Mutational analysis of a nanobody designed against RelE

The target is the bacterial addiction module toxin RelE.

Target sequence: MNIIGLVVINLFIEQHPDVRSSLNVWIKATSKARWKNIIEIRQIYSHADAVGTCTVFNIKGNHYRLITKINYRTQTVSIEKVLTHAEYDKAKWKKGCDR

Starting nanobody, numbered sequentially along the chain: QVQLQESGGGLVQPGGSLRLSCAASGFGFGDYHLSWVRQAPGKGLEVVSDISNNPDITYYADSVRGRFTISRDNAKNTLYLQMNSLKPEDTAVYYCAKTELYPDGSLPYYRGPGTQVTVSS

The two are predicted to dock like this:
Amino acid sequence: MNIIGLVVINLFIEQHPDVRSSLNVWIKATSKARWKNIIEIRQIYSHADAVGTCTVFNIKGNHYRLITKINYRTQTVSIEKVLTHAEYDKAKWKKGCDR
Amino acid sequence: QVQLQESGGGLVQPGGSLRLSCAASGFGFGDYHLSWVRQAPGKGLEVVSDISNNPDITYYADSVRGRFTISRDNAKNTLYLQMNSLKPEDTAVYYCAKTELYPDGSLPYYRGPGTQVTVSS
């Protein structure tokens, strides 16, 4: 799949260097994948969750959340945000998932 | 070596327009994702827009969607940001950025020195 917004990941890794390897693994897997729906994603990322227009991935266990938007027709994954567990619990990210 | 140089910043009134340019050298320009990021006074870096390489798929932050347009001219090694309907909230230093994904999983990141955009009455 084509990944857009990789710079979002770079800026997050600068603030959280410990997430680098887990995000790089996700990037490699996603760039090679041809997922058609959330069911196929869950075969690899079993905790992936659909929240409105967003797809949420657990990164490095429960420490981080990767918020994406996936267009299955165009095979495009857009990186919206990367969050710490604390930021995820505040639920402010859900506003961008209504559209 | 990677070089990125932004230009086209300035002072504009609310509702005005600017076009930013980023001249790039030292890499295969057409092979990489390119981005605009900005830093408002007293705030952290924010991703404004991203453009993939072949196909040119675009991303926009919600705050700029419908007002800003990212584009690139691979023949000129130049990235553009057309900014319309500017608001005071768009006041920031704007940086051109390049992200690479290496086979070893490393993700190096480069940005230019930036150009100041000020939107004020």

All structures and effects on binding described here are computed predictions rather than measurements.

1. The first step applies I57S+T99Q to the starting nanobody, the initial working design. Ile57 in CDR2 rests against target Asn2 and Thr76, while Thr99 in CDR3 contacts target Leu6 and hydrogen-bonds to Asn10. The predicted effect is neutral for binding, and neither mutation is kept. Ser57 meets target Ile4 instead, and Gln99 preserves the threonine's interactions, which may explain the tolerance.

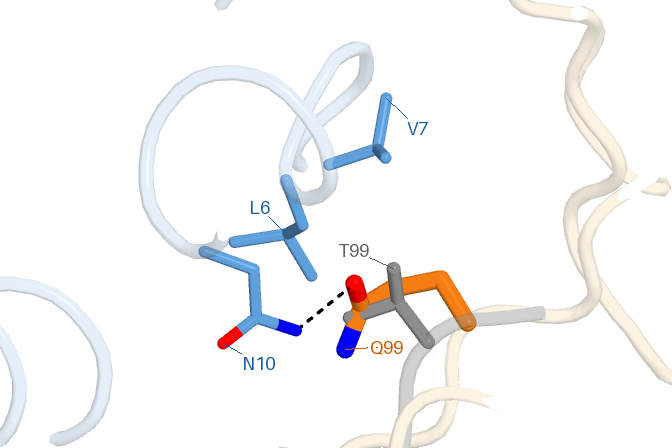
T99Q beside target Leu6, Val7 and Asn10, with the old side chain gray, the new one orange and target residues blue. Dashes in these pictures mark polar contacts in a single prediction; a bond that most other predictions lack is treated as absent in the text.

2. T58L+Y59F alters CDR2, where Thr58 grazes target Ile4 and Tyr59 lies against target Glu80. The modelled hold on the target is looser, and the working design stands. The variant cannot be placed reliably, so any cost of removing the hydroxyl groups is conjecture.

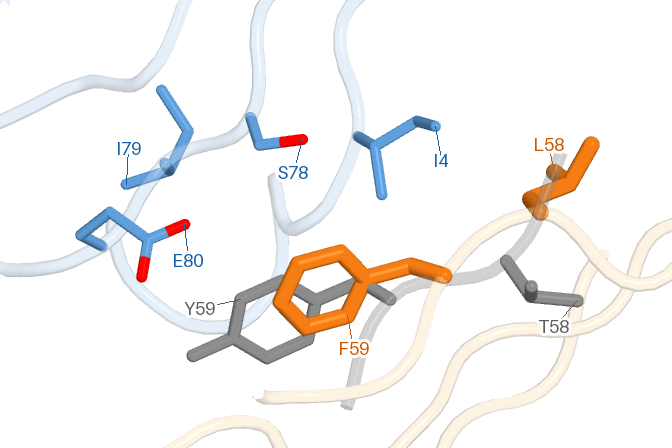
T58L+Y59F with target Ile4, Ser78, Ile79 and Glu80.

3. I57S+T99W again replaces the residues that meet target Asn2 and Thr76, and Leu6 and Asn10, respectively. It leaves the predicted stability of the complex about unchanged and is not adopted. Trp99 covers target Leu6 and Val7 without the hydrogen bond to Asn10, and Ser57 has no lasting contact. Binder Arg111 gains a salt bridge to target Glu14, while binder Asp50 releases target Gly5, so gains and losses may cancel.

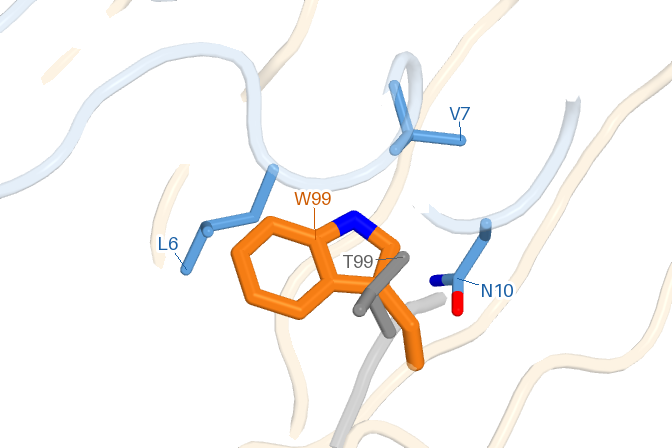
T99W with target Leu6, Val7 and Asn10.

4. H33V+S35E changes CDR1, where His33 brushes target Ile3, Ile4 and Leu6, and Ser35 contacts target Val7. The computed effect is unfavorable for binding, and both mutations are dropped. The binding geometry is uncertain, although a carboxylate beside a nonpolar valine could be costly to bury.

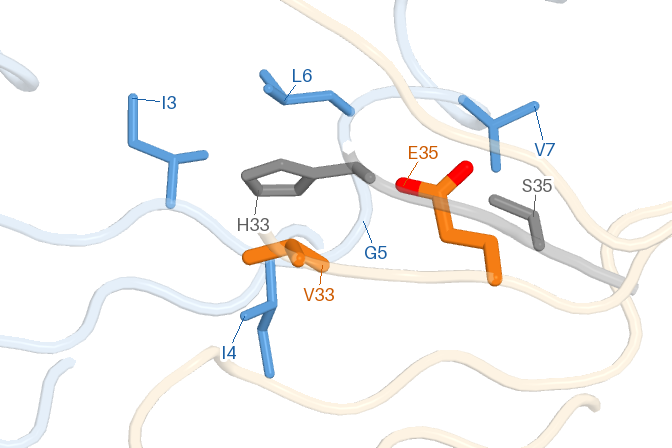
H33V+S35E with target Ile3 through Val7.

5. In S35L+L107Y, the original Ser35 touches target Val7, and Leu107 of CDR3 sits against target Ile9 and Asn10. The binder's hold is expected to loosen, so the pair is discarded. No dependable arrangement emerges; both replacements are larger and might crowd the target helix.

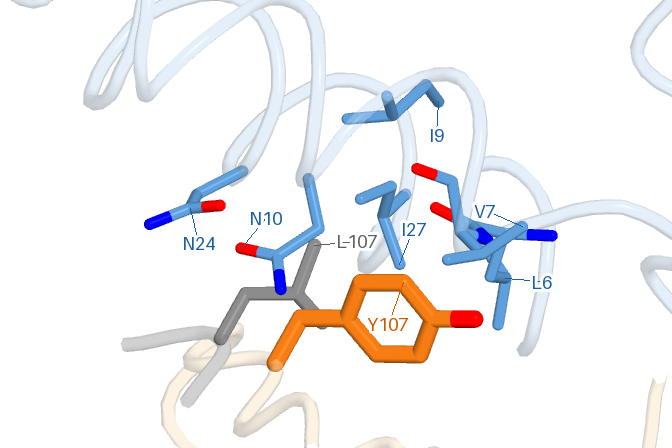
L107Y with target residues including Ile9, Asn10 and Ile27.

6. P55E+T58V replaces CDR2 residues that only skim the target, Pro55 at Asn2 and Thr58 at Ile4. The pair is predicted to destabilize the complex and is not kept. The variant's placement is unresolved, and such marginal original contacts do not explain the result.

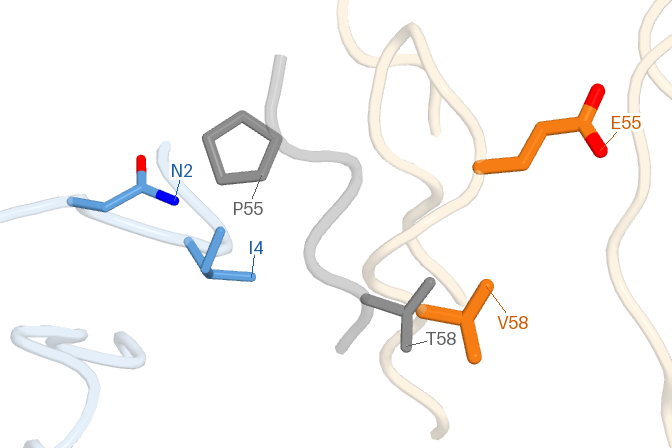
P55E+T58V with target Asn2 and Ile4.

7. D50F+P103E spans CDR2 and CDR3. Asp50 lies against target Ile4 and Gly5 and hydrogen-bonds to the Gly5 backbone, whereas Pro103 just reaches target Lys28. The modelled effect is unfavorable for binding, and the working design remains. The new contacts are uncertain. Phenylalanine cannot supply that side-chain hydrogen bond, but its contribution is inseparable from that of losing the proline.

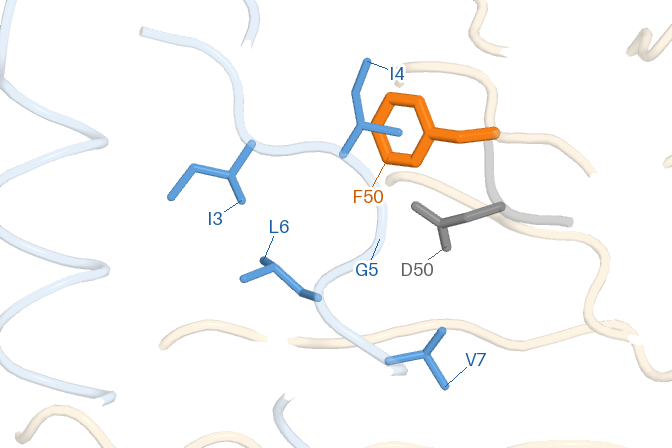
D50F with target Ile3 through Val7.

8. S35K+I57L exchanges the serine facing target Val7 and the isoleucine facing target Asn2 and Thr76. The predicted hold is looser, and the mutations are set aside. Without a trustworthy structure, a poor fit of the long, charged lysine remains only a possibility.

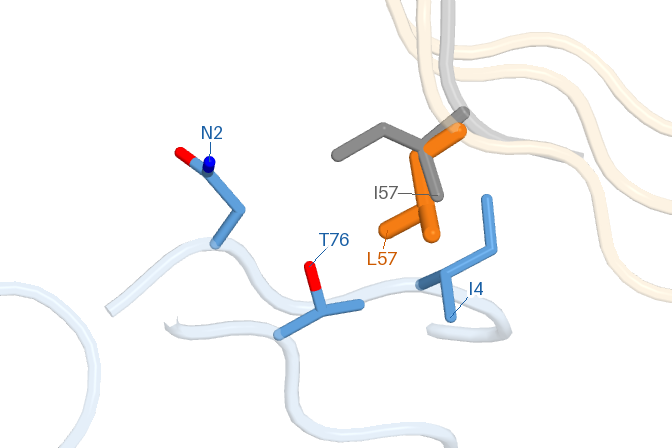
I57L, laid onto the working design's pose, with target Asn2, Ile4 and Thr76.

9. S35M+D50L puts nonpolar side chains in place of Ser35, next to target Val7, and Asp50, bonded to target Gly5. It destabilizes the computed complex and is rejected. No binding mode is well defined, but added bulk or an unsatisfied target backbone group could outweigh any hydrophobic gain.

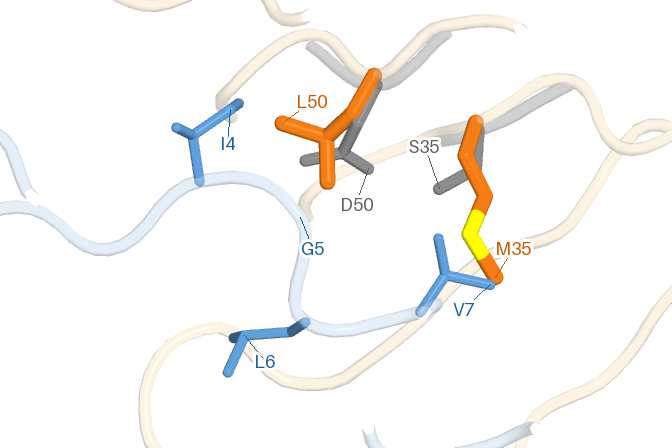
S35M+D50L, superimposed on the working design's pose, with target Ile4 through Val7.

10. D50K+T58V reverses the charge beside target Ile4 and Gly5 and replaces the threonine that grazes Ile4. The expected effect is unfavorable for binding, and neither mutation is retained. The geometry is again uncertain. Every replacement of Asp50 so far removes a hydrogen-bond acceptor near the target backbone, a plausible shared cause, though none is tested alone.

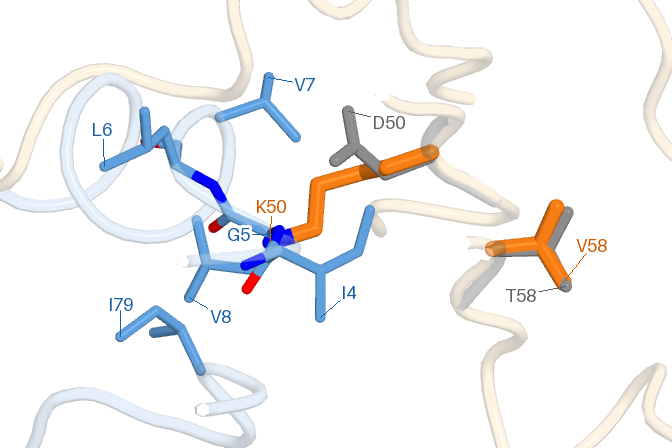
D50K+T58V, laid onto the working design's pose, with target Ile4 through Val8 and Ile79.

11. H33E+Y109M replaces His33, in light contact with target Ile3, Ile4 and Leu6, and Tyr109 of CDR3, which spreads over target Val7, Asn10, Leu11 and Glu14. The predicted hold is far tighter, and this variant becomes the working design. Glu33 contacts target Ile4 and hydrogen-bonds to the Gly5 backbone, roles that binder Asp50 gives up. Met109 keeps only the contact with target Leu11. Elsewhere, binder Asp62 forms a salt bridge with target Lys81, and binder Thr99 reaches target Val7. Glutamate may be a better-placed backbone partner, and flexible methionine may let the surfaces settle together, but neither can be credited separately.

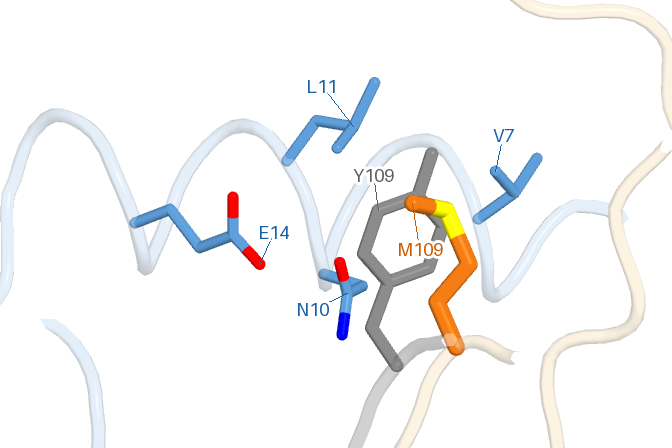
Y109M with target Val7, Asn10, Leu11 and Glu14.

12. S35V+Y59H changes the residues lying against target Val7 and Glu80, respectively. It strongly destabilizes the modelled complex and is not carried forward. Val35 still meets target Val7, but His59 only brushes target Ser78 and Glu80. Binder Val47 loses target Leu11, and the salt bridge from binder Asp62 to target Lys81 disappears, suggesting that the disturbance spreads to the framework.

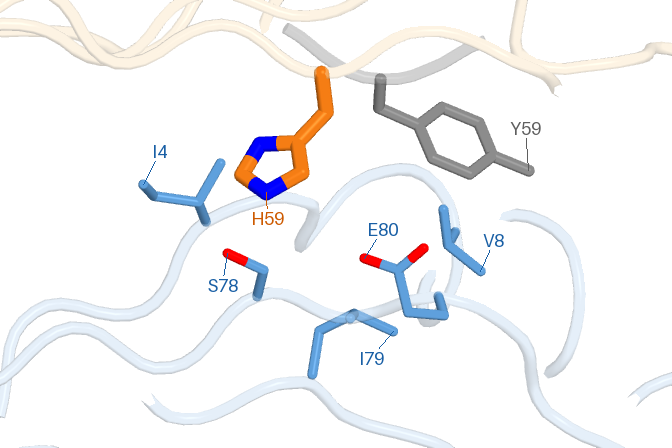
Y59H with target residues including Val8, Ser78 and Glu80.

13. G105R+L107W alters CDR3. Gly105 lightly touches target Asn24, while Leu107 nestles among target Leu6, Ile9 and Asn10, its own backbone hydrogen-bonding to the last. The predicted effect is highly unfavorable for binding, and the working design stands. Arg105 merely grazes target Arg20, a like charge, and Trp107 retains only contact with target Asn10. The indole may be too large for the site that leucine fills.

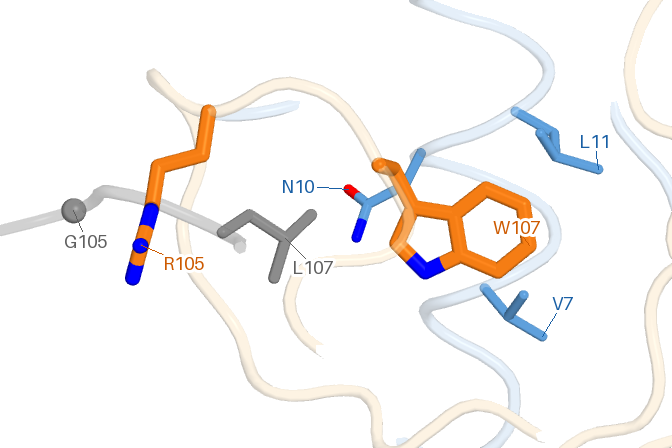
G105R+L107W, with the old binder laid onto the new pose, beside target Val7, Asn10 and Leu11.

14. G105L+L107K revisits the glycine near target Asn24 and the leucine against target Leu6, Ile9 and Asn10. The computed hold is far looser, and the pair is dropped. The binder shifts, with Leu105 meeting target Ile9, Ile13 and Ile27 and Lys107 finding no stable partner. Binder Leu101 loses target Ile27, although binder Arg111 gains a salt bridge to target Glu14. Together with the tyrosine and tryptophan variants, this suggests that position 107 suits a medium-sized aliphatic side chain.

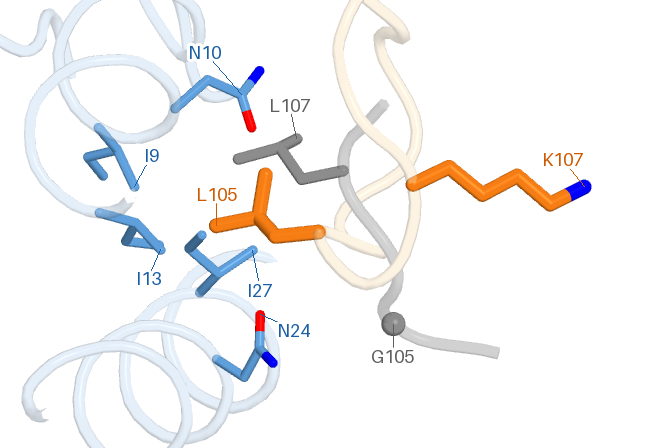
G105L+L107K, with the old binder laid onto the new pose, beside target Ile9, Asn10, Ile13, Asn24 and Ile27.

15. E33Q+T99I replaces Glu33, which engages target Ile4 and the Gly5 backbone, and Thr99, which rests on target Leu6 and Val7. It leaves the complex about as stable in the prediction and is not adopted. Gln33 hydrogen-bonds to the backbone of target Ile3, Gly5 and Leu6, and Ile99 adds contact with target Asn10. These richer contacts do not explain the neutral result; the mutations may offset each other.

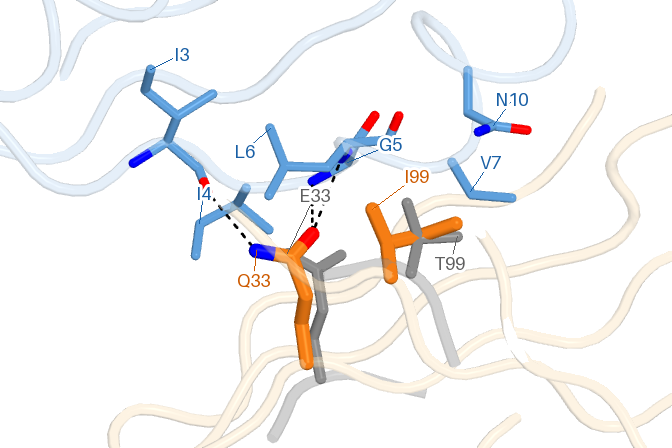
E33Q+T99I with target Ile3 through Val7 and Asn10.

16. T99I+P108S changes Thr99, on target Leu6 and Val7, together with Pro108 of CDR3, which skims target Asn10. It is predicted to stabilize the complex and becomes the working design. Ile99 contacts target Leu6, Val7 and Asn10, while Ser108 makes no persistent contact. Binder Val37, Leu101 and Leu107 gain target Leu11, Leu6 and Ile27, respectively, although the Leu107 backbone loses its hydrogen bond. Broader hydrophobic packing probably helps. Since T99I also appears in the neutral step 15, the gain may depend on keeping Glu33 or on freeing the loop from proline.

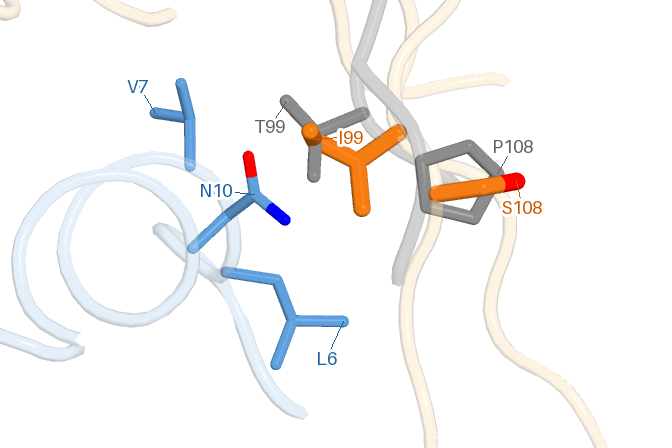
T99I+P108S with target Leu6, Val7 and Asn10.

The best design overall carries H33E+T99I+P108S+Y109M. Its interface is modelled with confidence, and its predicted binding is far better than that of the starting nanobody.

Final sequence: QVQLQESGGGLVQPGGSLRLSCAASGFGFGDYELSWVRQAPGKGLEVVSDISNNPDITYYADSVRGRFTISRDNAKNTLYLQMNSLKPEDTAVYYCAKIELYPDGSLSMYRGPGTQVTVSS

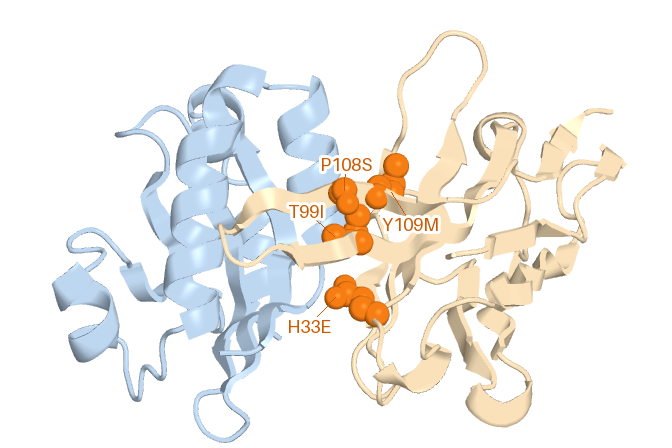
The whole final complex, with the target pale blue, the binder pale orange and side chains that differ from the start as orange spheres.

The predictions favor an aliphatic surface over the target's helical residues Leu6 to Leu11, extending to Ile27. Binder Ile99, Leu101 and Leu107 gather around target Leu6, while binder Val37, Leu45, Val47 and Met109 meet target Leu11. Polar contacts complete the interface: a side chain at binder position 33 that can hydrogen-bond to the target Gly5 backbone, as glutamate does, and an acidic residue at position 62 opposite target Lys81.

They also favor keeping binder Ser35 small and retaining Asp50, Thr58 and Tyr59. The changes to avoid are larger residues at position 35 and aromatic or charged residues at position 107. Because every mutation is made in a pair, these preferences are inferred from recurring patterns rather than from isolated effects.